Student: The target is coenzyme PQQ synthesis protein D (PqqD) from Cytophagales: MDFTATTRIKLTGSQSSSVLGNETIVLNYEVGNYYELNEIGSFIWSLIQTNGEMTVGDIETKLLDEFDVEQEVCREELTEFLNHLLNEKLIETVE

The starting design is a 63-residue minibinder: MRKYYLFDKGGEEGRALIVYEPDEEPVKEFFDIVLEVVKTSKSPKEKEDAIKDFIAFKRLLNQ

The predicted pose of the binder on its target:
Amino acid sequence: MDFTATTRIKLTGSQSSSVLGNETIVLNYEVGNYYELNEIGSFIWSLIQTNGEMTVGDIETKLLDEFDVEQEVCREELTEFLNHLLNEKLIETVE
Amino acid sequence: MRKYYLFDKGGEEGRALIVYEPDEEPVKEFFDIVLEVVKTSKSPKEKEDAIKDFIAFKRLLNQ
């Protein structure tokens, strides 16, 4: 799926998560899988979890502010990461 | 087991998301117990402890 900067996303309702160190462990009750998110993935996850809903552009802005990464790399890899979360049914688009 | 990367060119340090599909005993049995706890518990601490216990167990098996 191609995301735009104005695409809004939120966490799905069939999961629970816990932070271990600088990683996040997510359990999906509907699928029966669990997931490990690294430090950067945990940062993204906690942003969405805390705000309830965010646009892709807002997430990208937070990543550029927090990490030393080129904007083009950030956009490309963020898009790939969000597509993986979408495919695993850990996030969904709003609207 | 599927691995996806963020801000990385590959390797273990850059894995943003690792997907686990617990389908072998004893991991599957323990995982199913933890799922029931996190699904039904009203206590955030109980849920957190259950997840941490499962991950600790899983890591011991990999040693």

Where do they meet?

Tutor: The binder's second strand pairs with the target's backbone at Y34, E36 and N38. The loop before it reaches target helices around I40 and F81, and two binder helices cover the target's sheet around I25, L27 and Y34. Every structure and effect on binding here is a computational prediction, not a measurement.

Student: What does L6F/F7P do? Binder L6 touches target I40, E77 and F81, while F7 meets target I40, L63, V69 and C74.

Tutor: Predicted binding is about the same, so the start remains the parent, the design we build on. F6 adds target L78, while P7 touches only E77 and loses the backbone hydrogen bond to it. Gains may offset losses.

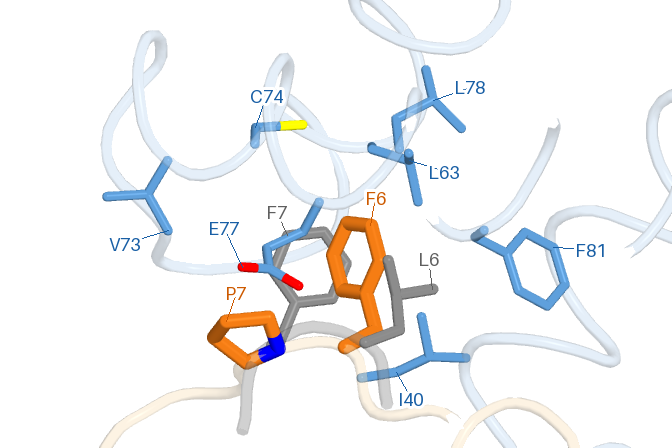
L6F/F7P near target I40, E77 and F81, with old side chains gray, new ones orange and target residues blue. Each close-up shows one of several predicted models, with close polar atoms joined by dashes; the description keeps to bonds found in a majority of the models.

Student: And R2S, where the arginine forms a salt bridge with target E88?

Tutor: It is predicted to be harmless, with no gain. Serine makes no lasting contact, suggesting the bridge is dispensable.

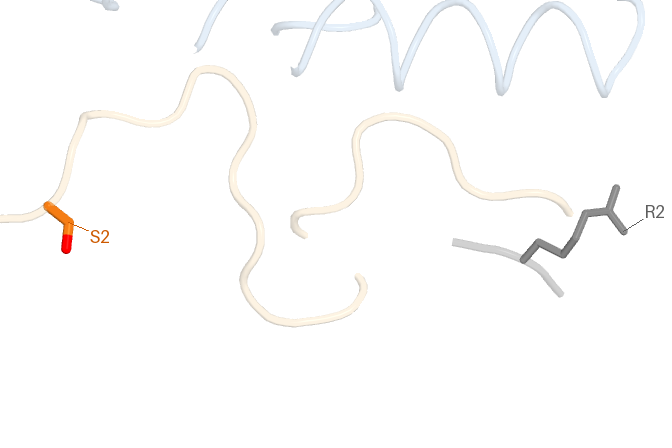
R2S, with the old binder overlaid on the new pose.

Student: What about E21R/K39R? Binder E21 rests against target N33, and K39 grazes target Y29.

Tutor: The predicted effect is neutral. R21 forms a salt bridge with target E88 and R39 settles against Y29, but the parent stays.

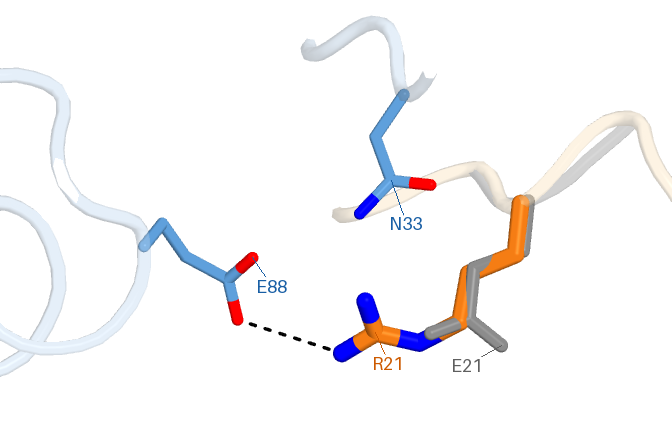
E21R with target N33 and E88.

Student: P22I changes a loop proline lying against target Y34. What happens?

Tutor: It is predicted to weaken binding. The variant cannot be placed reliably, so its contacts are unknown. Proline's ring may help shape the loop after the paired strand.

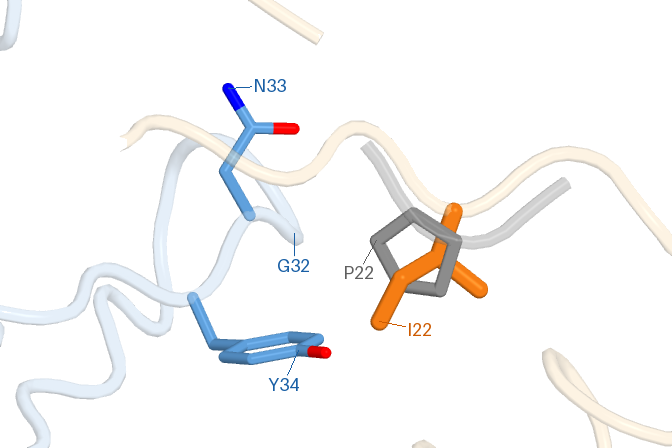
P22I near target G32, N33 and Y34.

Student: How does K58V fare, at a second-helix lysine that just brushes target Y34?

Tutor: It is predicted to strengthen binding greatly and becomes the parent. Valine also only brushes Y34, so local contacts don't explain the gain. Binder V34 now reaches target L27 and binder I51 reaches target S16, perhaps because the helices seat better.

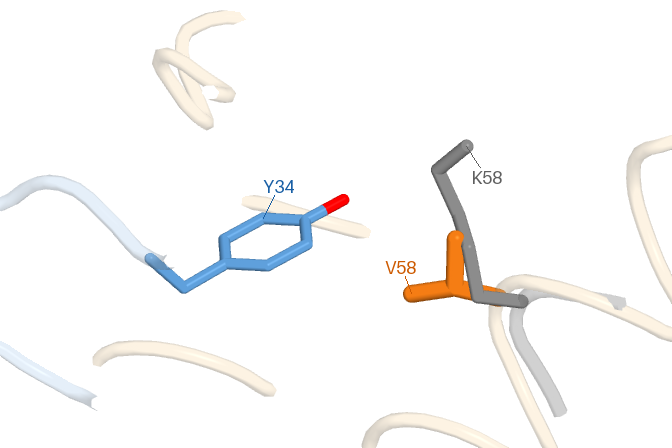
K58V beside target Y34.

Student: And Y20P/I51V? Binder Y20 hydrogen-bonds with target Y34 and E36, and I51 contacts target S16, S17, S18, I25 and L27.

Tutor: This is expected to be a much weaker binder, with no dependable placement. Proline lacks the amide hydrogen used in strand pairing, and valine fills less space. Either could be responsible.

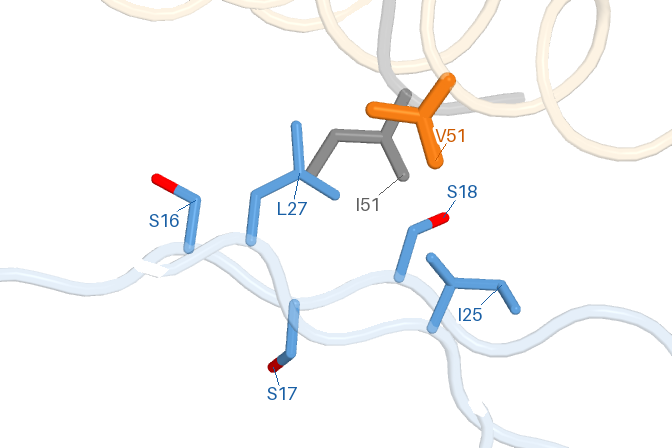
I51V among target S16, S17, S18, I25 and L27.

Student: What of F31E/K52I? F31, in the first helix, covers target L27, G32, N33 and Y34, and K52 touches target L20.

Tutor: The predicted effect is strongly negative. E31 keeps only G32, and I52 merely skims target S18, V19 and L20. Lost aromatic packing is a plausible cause, though this pair cannot isolate it.

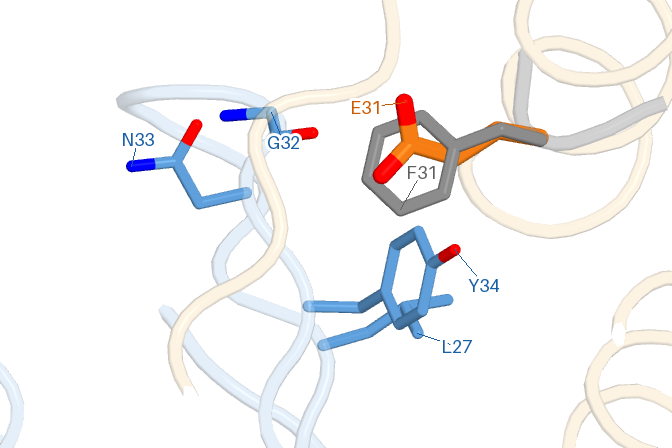
F31E with target L27, G32, N33 and Y34.

Student: What does Y20H do to the strand residue that bonds with target Y34 and E36?

Tutor: Predicted binding is essentially unchanged, and the parent keeps tyrosine. Histidine preserves the backbone pairing, the packing and the E36 hydrogen bond, so another polar ring apparently serves.

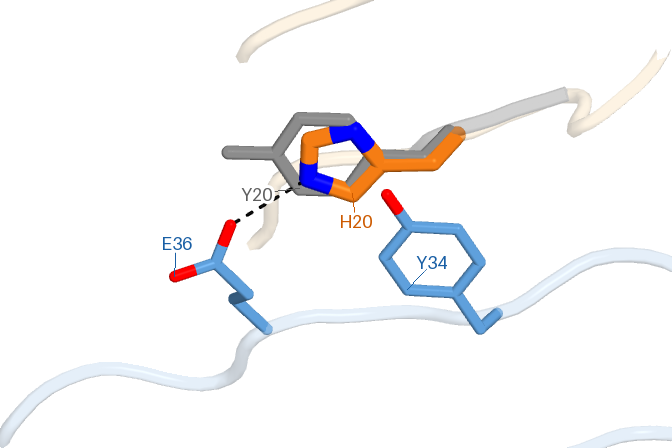
Y20H beside target Y34 and E36.

Student: And R15H/A56L? Binder R15 makes a backbone hydrogen bond to target N38, while A56 has no persistent contact.

Tutor: The pair is predicted to boost binding, and both mutations enter the parent. H15 keeps the bond, L56 lightly touches target L20, and binder E48 gains a backbone hydrogen bond to target S18. Leucine may add hydrophobic cover, but neither mutation can be credited alone.

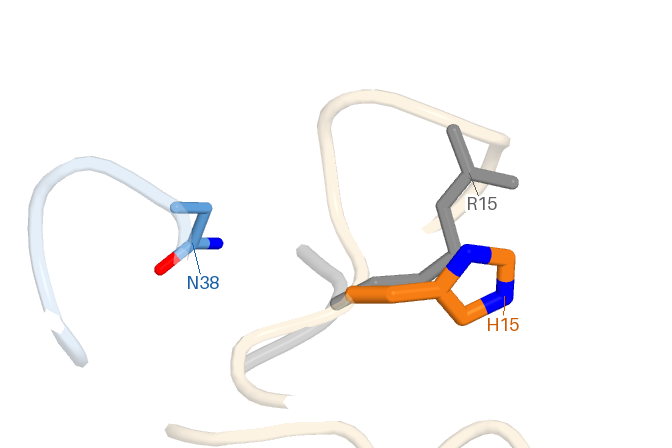
R15H beside target N38.

Student: Binder V34 sits against target L27. What about V34M?

Tutor: It is predicted to diminish binding. Methionine still meets L27, while binder V38 shifts from target S16 to L27. The longer side chain may nudge the first helix.

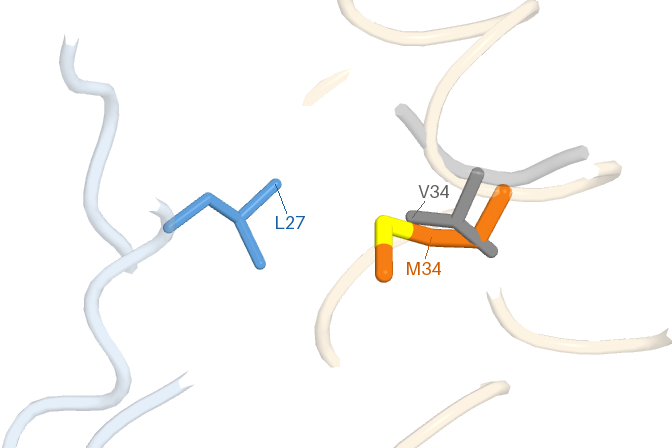
V34M beside target L27.

Student: What does F31E do alone, replacing the ring over target L27 and G32 through Y34?

Tutor: It is predicted to be very harmful. Again only the G32 contact survives, so this mutation suffices for a large loss without K52I. A carboxylate probably suits this largely nonpolar patch poorly.

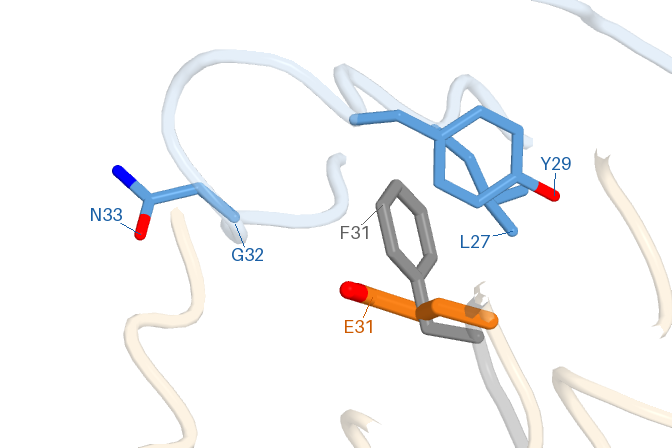
F31E near target L27, Y29, G32 and N33, with the old binder overlaid on the new pose.

Student: And P22S, at the proline against target Y34?

Tutor: It is predicted to weaken binding sharply. Serine keeps Y34 and adds hydrogen bonds to target G32, so contacts don't explain the loss. Together with P22I, this suggests proline's backbone constraint matters.

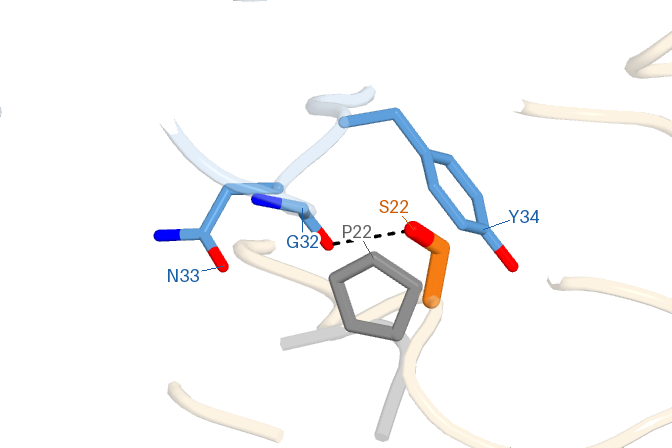
P22S with target G32, N33 and Y34.

Student: L35A shortens a first-helix residue touching target L27 and Y29. What follows?

Tutor: This is expected to be a stronger binder and becomes the parent. Alanine keeps Y29, while binder V38 picks up L27 and binder L56 settles on target L20. Less bulk may let neighbouring residues fit more closely.

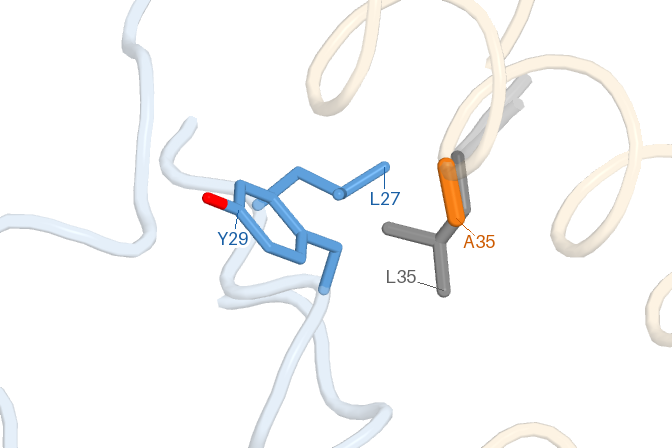
L35A beside target L27 and Y29.

Student: How about H15Y, where histidine has the backbone bond to target N38?

Tutor: The predicted effect is neutral, so histidine stays. The bond persists with arginine, histidine and tyrosine, as befits a backbone interaction.

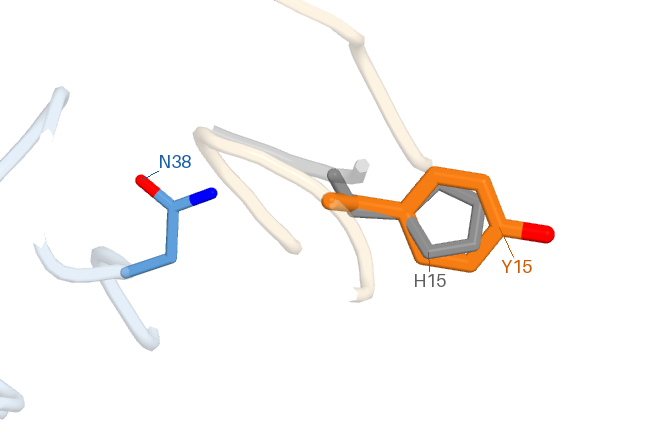
H15Y beside target N38.

Student: And R2M/F54Y? Binder R2 pairs with target E88, and F54 leans on target Y34.

Tutor: The variant is predicted to diminish binding greatly. The salt bridge goes, Y54 still meets Y34, and binder V38 and L56 lose target L27 and L20, respectively. Since R2S is tolerated in an earlier parent, suspicion falls on the added hydroxyl, which can be costly to bury, but F54Y is not isolated.

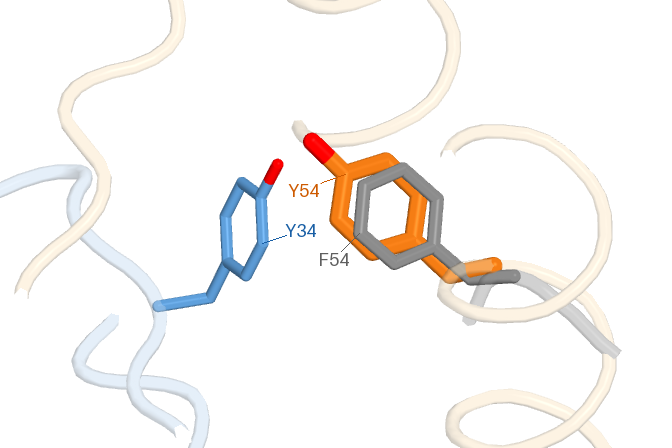
F54Y beside target Y34.

Student: What about A35I/I55S? Binder A35 touches target Y29, and I55 lies against target I25 and Y34.

Tutor: A much weaker binder is expected. I35 reaches target L27, but S55 loses Y34, and binder V38 loses target S16 and L27. Renewed bulk at 35 and lost hydrophobic surface at 55 could both contribute.

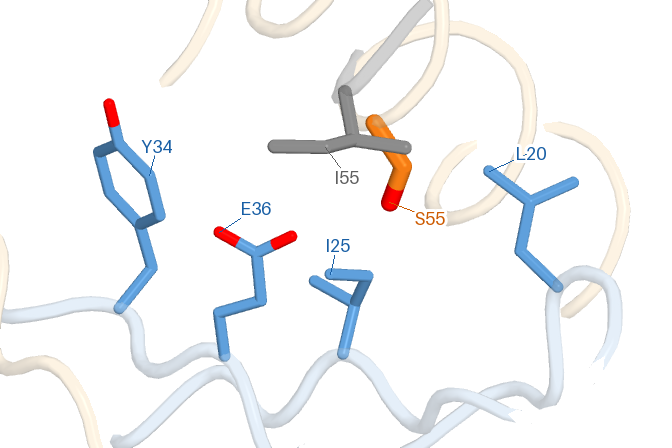
I55S near target L20, I25, Y34 and E36.

Student: What does F31R do to the ring covering target L27 and G32 through Y34?

Tutor: Its predicted effect is negative. Arginine keeps L27 and G32 and hydrogen-bonds to the G32 backbone, but loses N33 and Y34. Its long chain may replace part of the ring's packing, more than glutamate can.

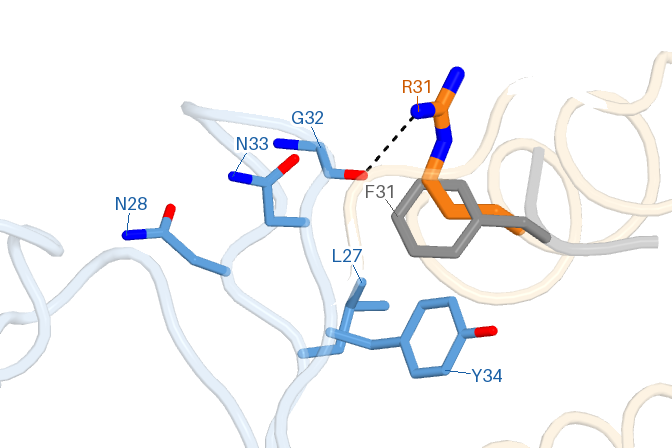
F31R with target L27, G32, N33 and Y34.

Student: And V34A/I51W? Both binder residues contact target L27, and I51 also meets target S16 through S18 and I25.

Tutor: The pair is predicted to be very harmful. A34 scarcely reaches L27, while W51 keeps its neighbours and hydrogen-bonds to S16. Binder E48 and K52 lose their links to target S18 and L20. Tryptophan may crowd the interface, alanine may leave a gap, or both.

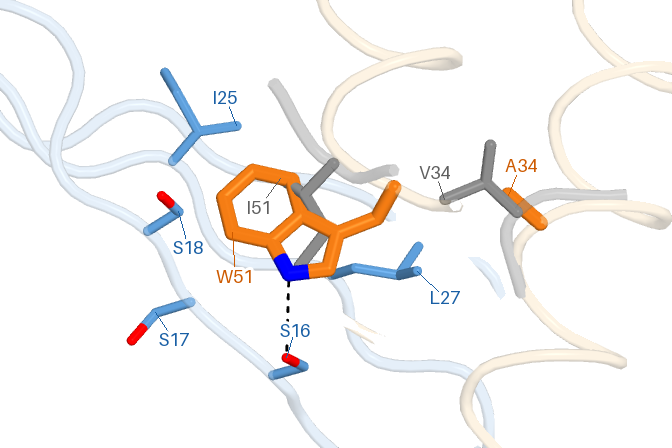
V34A/I51W with target S16, S17, S18, I25 and L27.

Student: Which design comes out best overall?

Tutor: The one carrying R15H/L35A/A56L/K58V, expected to be a much stronger binder than the start: MRKYYLFDKGGEEGHALIVYEPDEEPVKEFFDIVAEVVKTSKSPKEKEDAIKDFILFVRLLNQ

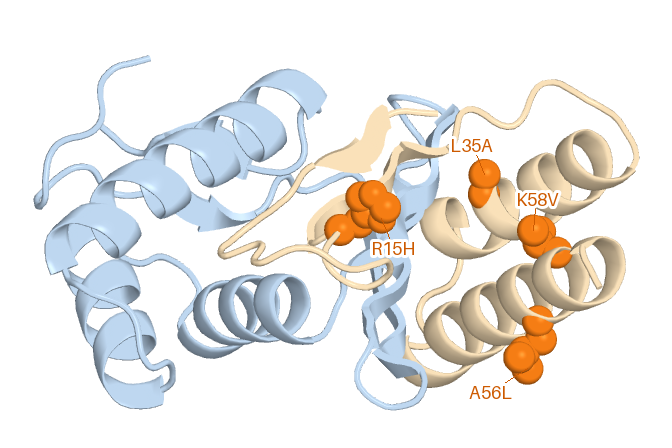
The final complex, with the target pale blue, the binder pale orange and side chains that differ from the start as orange spheres.

Student: So what does this target want from a binder?

Tutor: The predictions favor a strand paired with target Y34, E36 and N38, with tyrosine or histidine at binder position 20 and proline at 22. Over the target's sheet, they favor well-fitted nonpolar binder residues: phenylalanine at 31, valine at 34 and 58, and alanine at 35. Paired mutations suggest, less firmly, keeping binder I51, F54 and I55, and H15 together with L56.

Binder positions 2, 15, 21 and 39 appear more tolerant. The predictions argue against charge at 31, replacing proline at 22 and extra bulk at 34 or 35, even when a mutation brings a new contact or hydrogen bond.